Edits to a helical minibinder against a Sulfitobacter SnoaL-like domain-containing protein

The starting design was a 65-residue minibinder that laid two helices across strands and neighbouring loops of its target, a SnoaL-like domain-containing protein from Sulfitobacter. Every structure and binding effect described here was computed rather than measured.

Target sequence: MQPEFEKASDVSEYLLNRTGVALMQGDFESFAPCFILPQHIETFEGRCYVTDRETLHQIFRAVRENYRQRGVTRVVRHCVQAEFKSKNRVEALHEARVYRGDDLLQPPYRTFSWLERREEEGWKVAYSLYAITQAEDHINALLSATAPKRGPSPSH

Starting design: GKRERRIEILKKLMEIFVDVFLEILAKKADDDDDDDFFSFAIENKDSIRRIYKALKKLLRELEND

Predicted structure:
Amino acid sequence: MQPEFEKASDVSEYLLNRTGVALMQGDFESFAPCFILPQHIETFEGRCYVTDRETLHQIFRAVRENYRQRGVTRVVRHCVQAEFKSKNRVEALHEARVYRGDDLLQPPYRTFSWLERREEEGWKVAYSLYAITQAEDHINALLSATAPKRGPSPSH
Amino acid sequence: GKRERRIEILKKLMEIFVDVFLEILAKKADDDDDDDFFSFAIENKDSIRRIYKALKKLLRELEND
């Protein structure tokens, strides 16, 4: 049985909580079903076309590695604004703050998303545009599946 | 110093610019013609990215000076 929501912001908060908990716990199996594939993940630096679960997993790992390298201990996200476009579609704006202890590690940033309800699977994220401006390595992690990485060691 | 203040102002301007664009996207979703809204956002996204990249280039020049 799918959750029923009266407010569009509750749809947004539901997905923010599920994806946030899964990401911070390293639980890709709980993370992946929250997303519709294929989809685009975008920043103002570029976009990544996430075609399948393996590609989403690459991004998941890259974001977690970025968090590990910076010592991220918590990420706080909240819905700023959301609106039903239909019974099966929400467009939402949320804000995120990335912390190491009490230290804010980058400016708070906003993300525009649309969320879609799939009849047997419930609400999922179908598109995100991240307005990150001051955290290049965070942006690179989100876009990590757009170009295969050449290893740092010599080829051959 | 004065240079550091200019860098911080430009960083703030970039944050405001991207936030305003996202607010425009969110508000345009209330229009009667939602399909035209997404077409508008897509058609203008390249121009918005050009503005963003120009601001970022200016920031890098200030930081390297």
């Amino acid at each position: 049985m799918q959750p029923e929501f009266e407010k569009a912001s509750d749809v947004s908060e539901y997905l923010l909580n599920r994806t946030g908990v899964a990401l911070m716990q390293g639980d890709f199996e709980s993370f992946a079903p929250c997303f519709i594939l294929p989809q685009h993940i975008e920043t103002f630096e570029g976009r990544c076309y996430v075609t399948d679960r393996e590609t989403l997993h690459q991004i998941f790992r890259a974001v977690r590695e970025n968090y590990r390298q910076r010592g991220v201990t918590r990420v706080v996200r909240h819905c700023v604004q959301a609106e039903f476009k239909s019974k099966n579609r929400v467009e939402a704006l949320h804000e995120a703050r990335v912390y190491r202890g009490d230290d804010l590690l980058q400016p708070p940033y906003r993300t525009f998303s649309w969320l879609e309800r799939r009849e047997e699977e419930g609400w999922k994220v179908a598109y995100s545009l991240y307005a990150i401006t001051q955290a290049e390595d965070h942006i690179n992690a989100l876009l990590s599946a757009t170009a295969p990485k050449r290893g740092p060691s010599p080829s051959h | 110093g004065k240079r550091e203040r200019r860098i911080e102002i430009l960083k703030k301007l970039m944050e405001i610019f991207v936030d305003v664009f996202l607010e425009i996207l969110a508000k345009k979703a209330d229009d009667d013609d939602d399909d035209d809204f997404f077409s508008f956002a897509i058609e203008n996204k390249d121009s918005i990215r050009r503005i963003y990249k120009a601001l970022k280039k200016l920031l890098r020049e200030l930081e390297n000076d």

On the binder's first helix, Leu22 sat among target residues Phe44, Leu93, Arg110, Thr111, Phe112, Leu129 and Ala131, flanked by the binder's Val18, Phe21 and Leu25. The second helix covered target Phe44 and formed salt bridges to target Glu42, Glu45 and Glu136. Each variant was made from, and compared with, the best design so far, called the parent sequence.

Val18Thr and Lys45Arg were evaluated together, and this variant was predicted to bind more strongly than the starting design. Binder Thr18 stayed against target Phe44 and Thr133 but drew away from Ala131. Binder Arg45 gave up the lysine's salt bridge to target Glu42 and its proximity to the like-charged Arg47, only grazing Tyr127 and Leu129. Reduced repulsion or a better-suited polar group at position 18 may have helped. Both edits were carried forward.

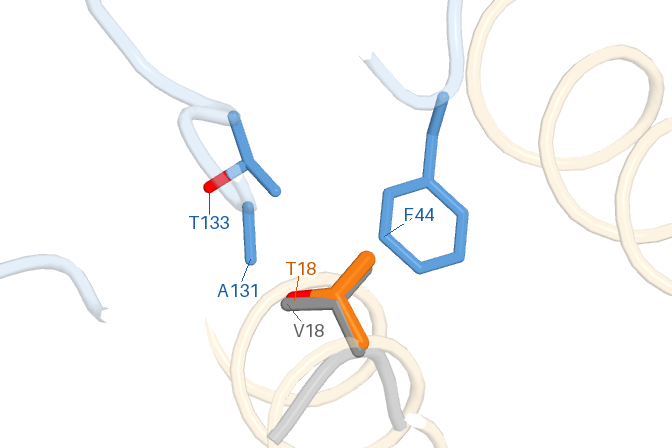
Val18Thr beside target Phe44, Ala131 and Thr133, with the old side chain in gray, the new one in orange and target residues in blue. Only one of the repeated predictions is pictured each time, with dashes for its possible hydrogen bonds; a bond that most other predictions lack is treated as absent in the text.

With Thr18Val and Asp30Ile, the binder was predicted to hold the target more loosely. Valine recovered the contact with target Ala131. In the binder's loop, Ile30 removed a like-charge pairing with target Glu83, lay against Gln81 and Glu83, and made a backbone hydrogen bond to the latter. These apparently favorable contacts did not explain the result.

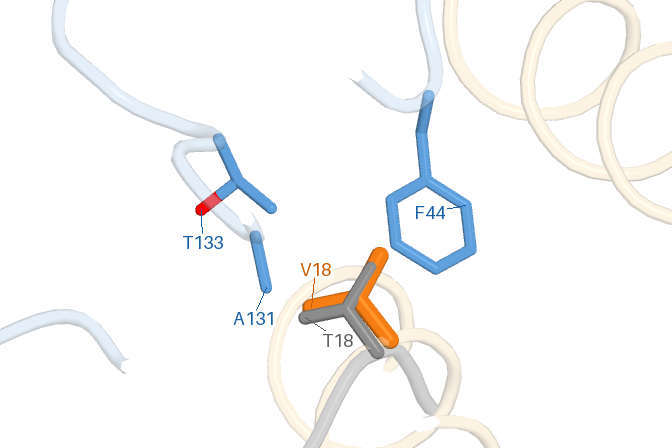
Thr18Val with target Phe44, Ala131 and Thr133.

Glu15Leu with Leu25Val appeared to compromise predicted binding severely. In the parent sequence, these first-helix residues had rested on target Pro107 and Phe112, respectively, but the variant could not be placed reliably. The shorter valine may have fallen short of the aromatic ring, although either edit could have been responsible.

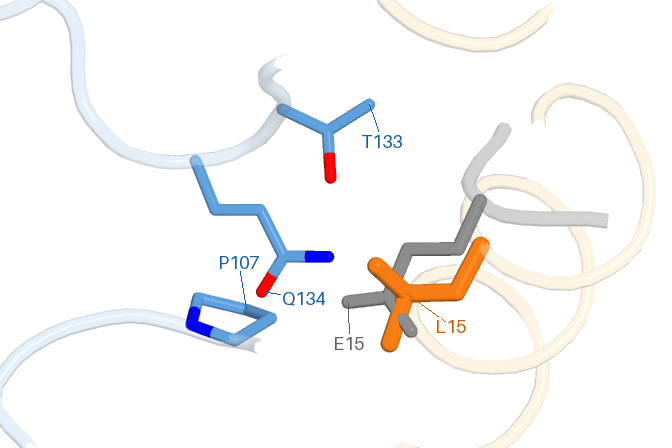
Glu15Leu with target Pro107, Thr133 and Gln134.

When Thr18Val and Arg49Val were made together, computed binding went down. Binder Val18 again reached target Ala131, while Val49, on the second helix, traded a salt bridge with target Glu42 for a glancing contact with Phe44. Both variants restoring Val18 had thus lost ground, which hinted at a preference for threonine without isolating it.

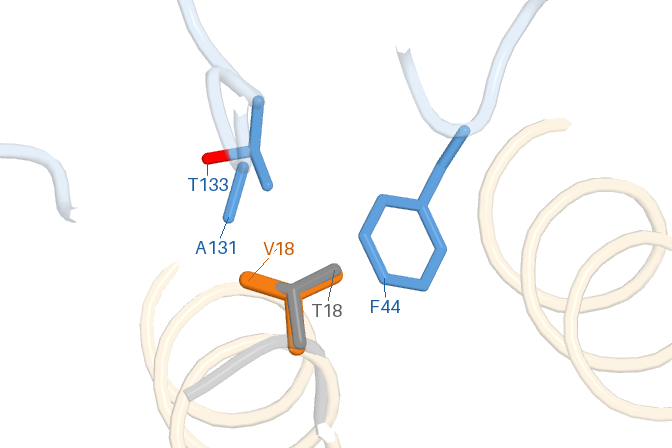
Thr18Val beside target Phe44, Ala131 and Thr133.

Leu22Val and Tyr52Phe were evaluated as a pair and were predicted to bind far more weakly than the parent sequence, with no dependable bound arrangement. Valine shortened the side chain at the centre of the hydrophobic patch. Binder Tyr52 had lain against target Phe44 and Glu45 and hydrogen-bonded to the glutamate, and phenylalanine lacked its hydroxyl. The two effects could not be separated.

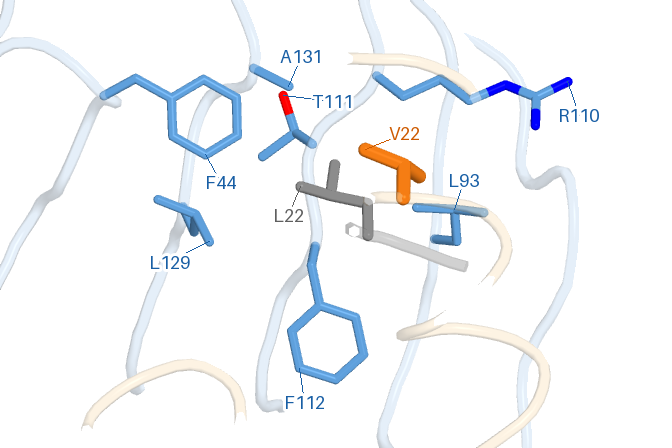
Leu22Val among target Phe44, Leu93, Arg110, Thr111, Phe112, Leu129 and Ala131.

With Glu23Leu and Lys53Glu, the modelled binder held the target far more loosely, and its position became uncertain. The first edit removed a salt bridge from the first helix to target Arg110. The second put a negative charge where lysine had touched target Glu45, so both plausibly worsened the match of charges.

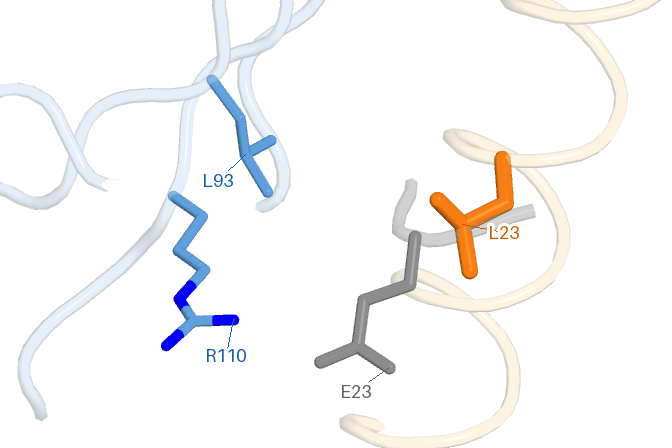
Glu23Leu with target Leu93 and Arg110.

Lys11Gln alone appeared to compromise predicted binding greatly. Binder Lys11, on the first helix, had leaned on Gln134 in a target loop, and the variant yielded no credible complex. The lysine's length or charge may have mattered, but this modest contact did not account for so large a loss.

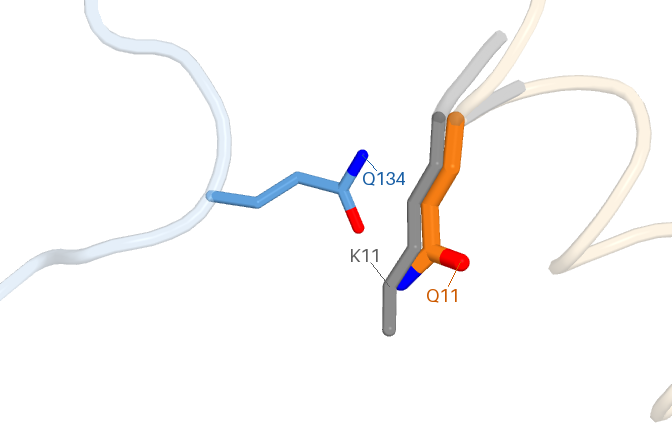
Lys11Gln with target Gln134.

On making Lys11Ala and Lys56Asn, computed binding fell sharply, and no reliable placement remained. Alanine removed most of the side chain that had met target Gln134. On the second helix, asparagine removed the charge that had paired with target Glu45 and Glu136. Either loss might have sufficed.

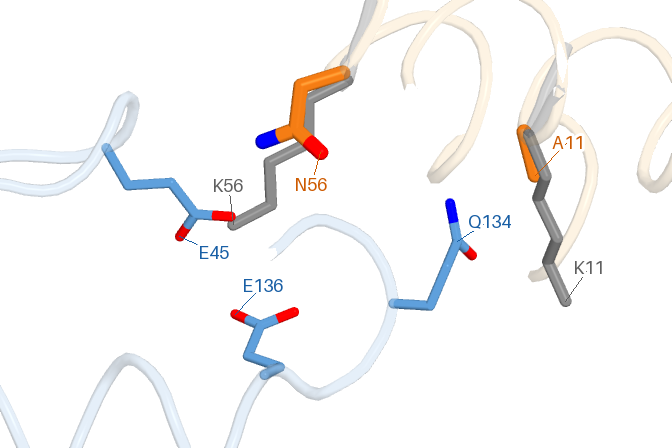
Lys56Asn and Lys11Ala, with the variant laid onto the earlier design's pose, near target Glu45, Gln134 and Glu136.

Phe38Leu was evaluated and was predicted to bind about as strongly as the parent sequence. This second-helix residue had touched target Glu91 and Trp114 in the starting design, but had no persistent partner in the parent sequence, and leucine found none either. A backbone hydrogen bond from binder Ala29 to target Lys85 disappeared without evident cost. The edit was not kept.

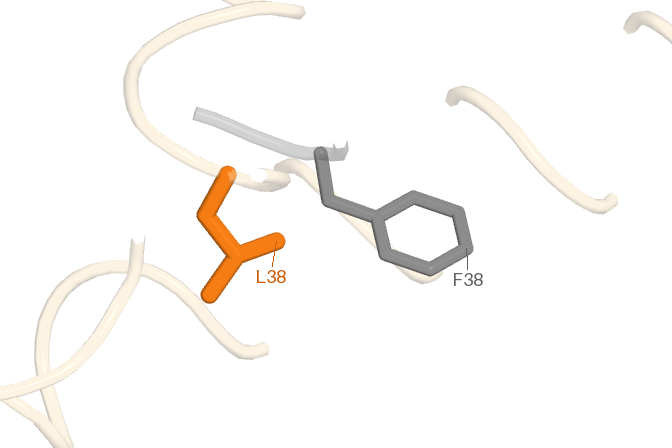
Phe38Leu, with the old binder laid onto the new pose and no target residue near enough to draw.

With Leu22Trp, the binder was predicted to grip the target far more loosely and could not be positioned with confidence. Leucine had fitted among target Phe44, Leu93, Phe112, Leu129 and their neighbours. The much larger indole ring probably exceeded the available space, suggesting that hydrophobicity alone was not enough here.

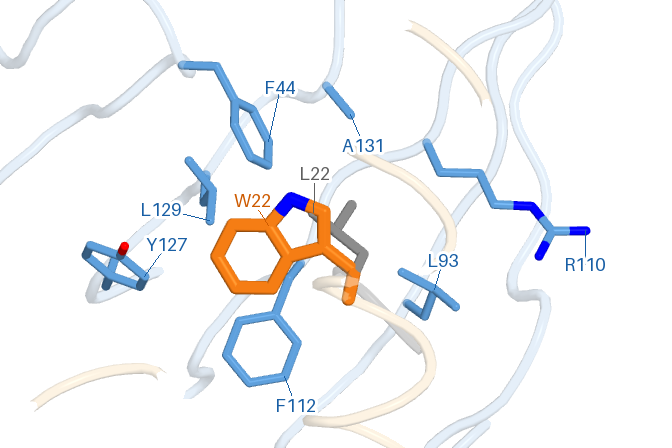
Leu22Trp, with the variant laid onto the earlier design's pose, among target residues including Phe44, Leu93, Phe112 and Leu129.

Glu23Ile appeared to impair predicted binding severely, leaving no well-defined complex. Isoleucine could not replace the glutamate's salt bridge to target Arg110. This single edit agreed with the earlier variant containing Glu23Leu and suggested that the position needed a negative charge, despite bordering the hydrophobic patch.

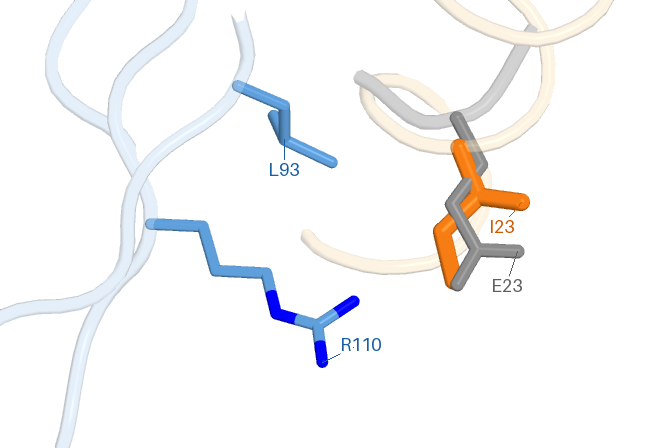
Glu23Ile with target Leu93 and Arg110.

When Lys56Asn was made alone, computed binding dropped steeply, and the binder's placement was again unresolved. Lysine had run alongside target Glu45 and formed salt bridges to both Glu45 and Glu136. The short, neutral asparagine presumably lacked the reach and charge for this acidic site.

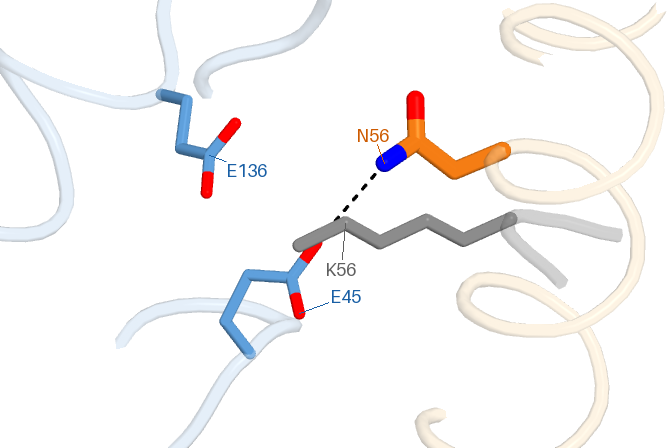
Lys56Asn with target Glu45 and Glu136.

Asp19Asn and Arg49Phe were evaluated together, and the variant was predicted to bind far more strongly than the parent sequence. Binder Phe49 exchanged the salt bridge with target Glu42 for packing against Phe44 and Leu129. Position 19 stayed peripheral, brushing target Arg110 and now also Ala131. Elsewhere, binder Thr18 gained contact with target Ala131, and binder Tyr52 reached target Thr133 while losing its hydrogen bond to Glu45. Extension of the hydrophobic interface by the new ring was a plausible cause, although removal of the aspartate's charge may also have contributed. Both edits entered the parent sequence.

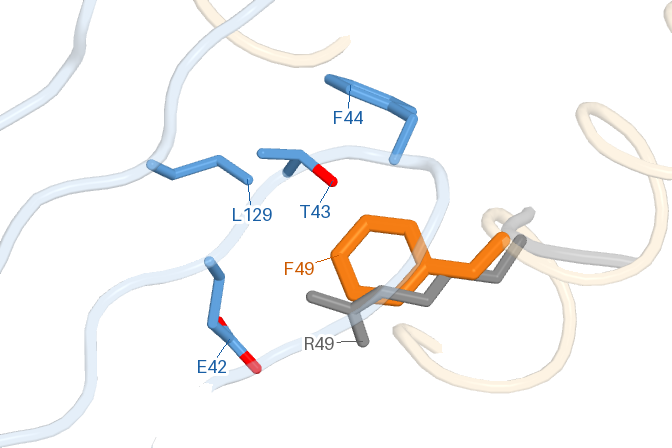
Arg49Phe with target Glu42, Thr43, Phe44 and Leu129.

With Leu25Asn and Arg45Lys, the binder was expected to hold the target far more loosely. Binder Asn25 still met target Phe112, but set a polar amide against the ring. Binder Lys45 kept a salt bridge to target Glu42, which arginine had also formed in the current parent sequence. Binder Thr18 lost target Ala131, while binder Tyr52 regained its hydrogen bond to target Glu45. Poorer nonpolar packing at position 25 was a reasonable explanation, though neither edit was tested alone.

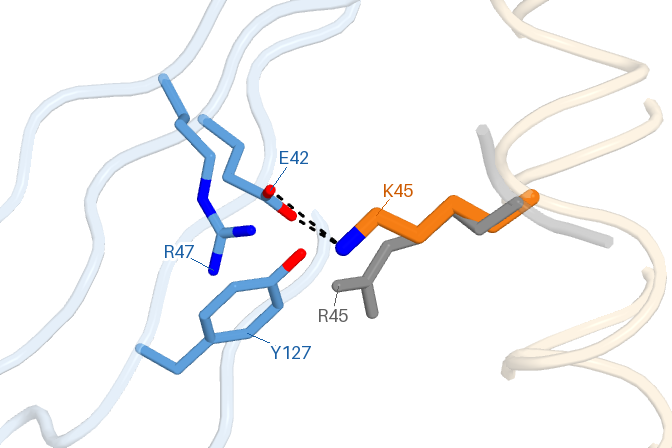
Arg45Lys with target Glu42, Arg47 and Tyr127.

Ile48Leu appeared to compromise predicted binding. On the second helix, isoleucine had lightly touched target Phe44, whereas leucine made no lasting contact with the target. Because the two side chains are the same size, the loss suggested that the position of the branch mattered, either at the interface or between the binder's helices.

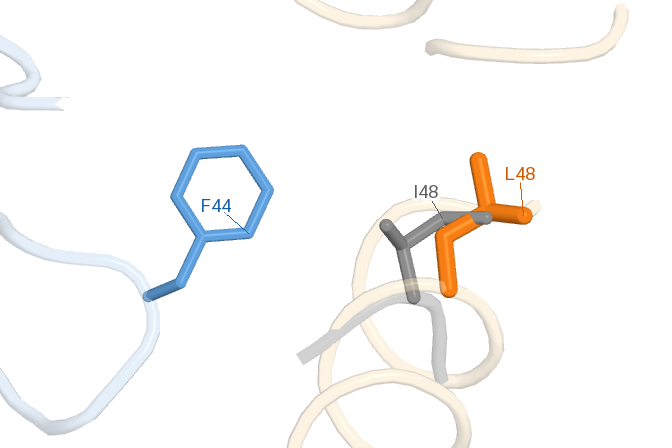
Ile48Leu with target Phe44.

When Asn19Tyr was made, computed binding stayed about level. Where asparagine had only skimmed target Arg110 and Ala131, tyrosine lay against Arg110 and hydrogen-bonded to the backbone of target Pro108. These added contacts at the rim brought no clear benefit, and asparagine was retained.

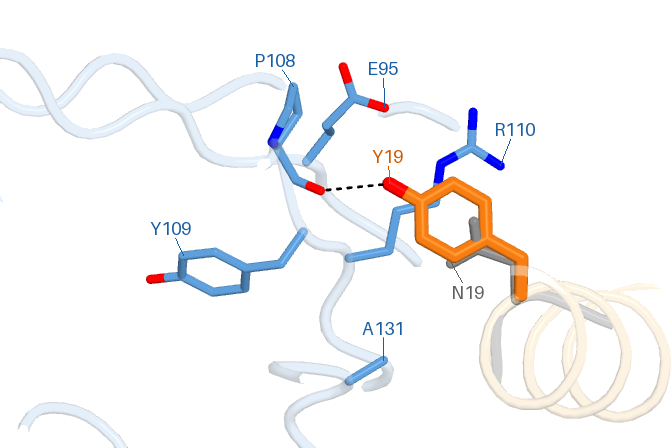
Asn19Tyr with target Glu95, Pro108, Tyr109, Arg110 and Ala131.

Phe21Leu and Phe49Ile were evaluated jointly and were predicted to bind far more weakly than the parent sequence, without a trustworthy bound structure. The two phenylalanines, one from each helix, had converged on target Phe44 and Leu129. Smaller aliphatic side chains probably covered that surface less well, although the share of each edit was unknown.

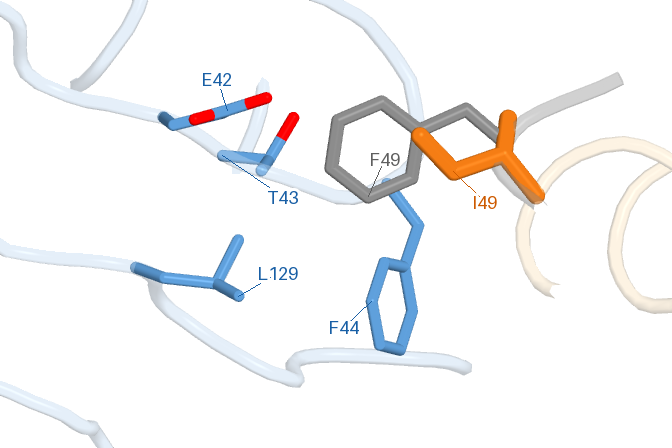
Phe49Ile with target Glu42, Thr43, Phe44 and Leu129.

With Phe37Leu, the binder was predicted to hold the target more tightly. Neither side chain at this second-helix position made sustained contact with the target. However, binder Lys28 now met target Glu83, and binder Phe38 settled against target Glu91 and Phe112. The benefit therefore seemed indirect, perhaps arising from repacking near the binder's loop. The edit was kept.

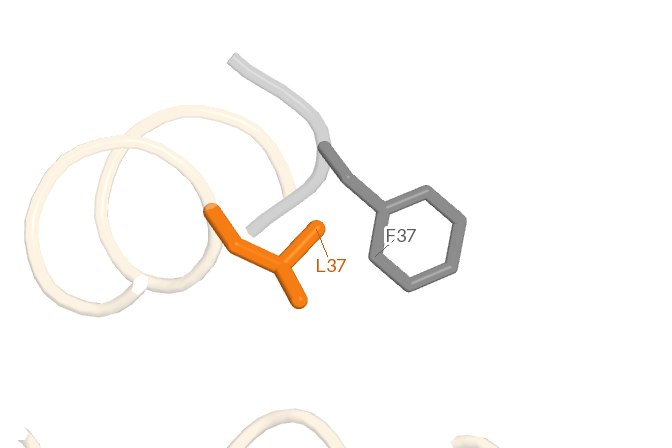
Phe37Leu, with the old binder laid onto the new pose and no target residue near enough to draw.

The best design overall carried Val18Thr, Asp19Asn, Phe37Leu, Lys45Arg and Arg49Phe. It had a confidently modelled interface and was predicted to bind far more strongly than the starting design.

Final design: GKRERRIEILKKLMEIFTNVFLEILAKKADDDDDDDLFSFAIENRDSIFRIYKALKKLLRELEND

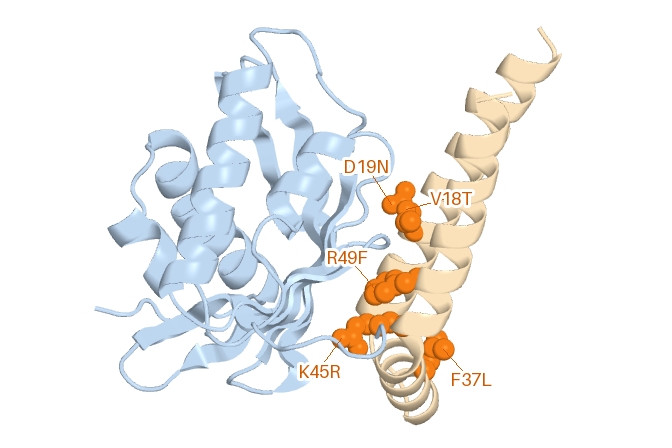
The whole final complex, with the target in pale blue, the binder in pale orange and side chains that differ from the start as orange spheres.

Overall, the predictions favored a closely fitted hydrophobic centre over target Phe44, Leu93, Phe112 and Leu129. The binder supplied it with leucine at positions 22 and 25, aromatic rings at 21, 49 and 52, and isoleucine at 48, with threonine alongside at 18, although only positions 22 and 48 among these were tested singly. Around that centre, the predictions favored binder Glu23 opposite target Arg110, binder Lys56 between target Glu45 and Glu136, and binder Lys11 beside target Gln134. They also preferred leucine to phenylalanine at binder position 37, outside the contact surface, while Asn19Tyr and Phe38Leu made little difference when tried. They argued against oversizing position 22, changing the branching at 48 and placing neutral residues at 11, 23 or 56, and, on the weaker evidence of paired edits, against making the hydrophobic centre smaller or more polar.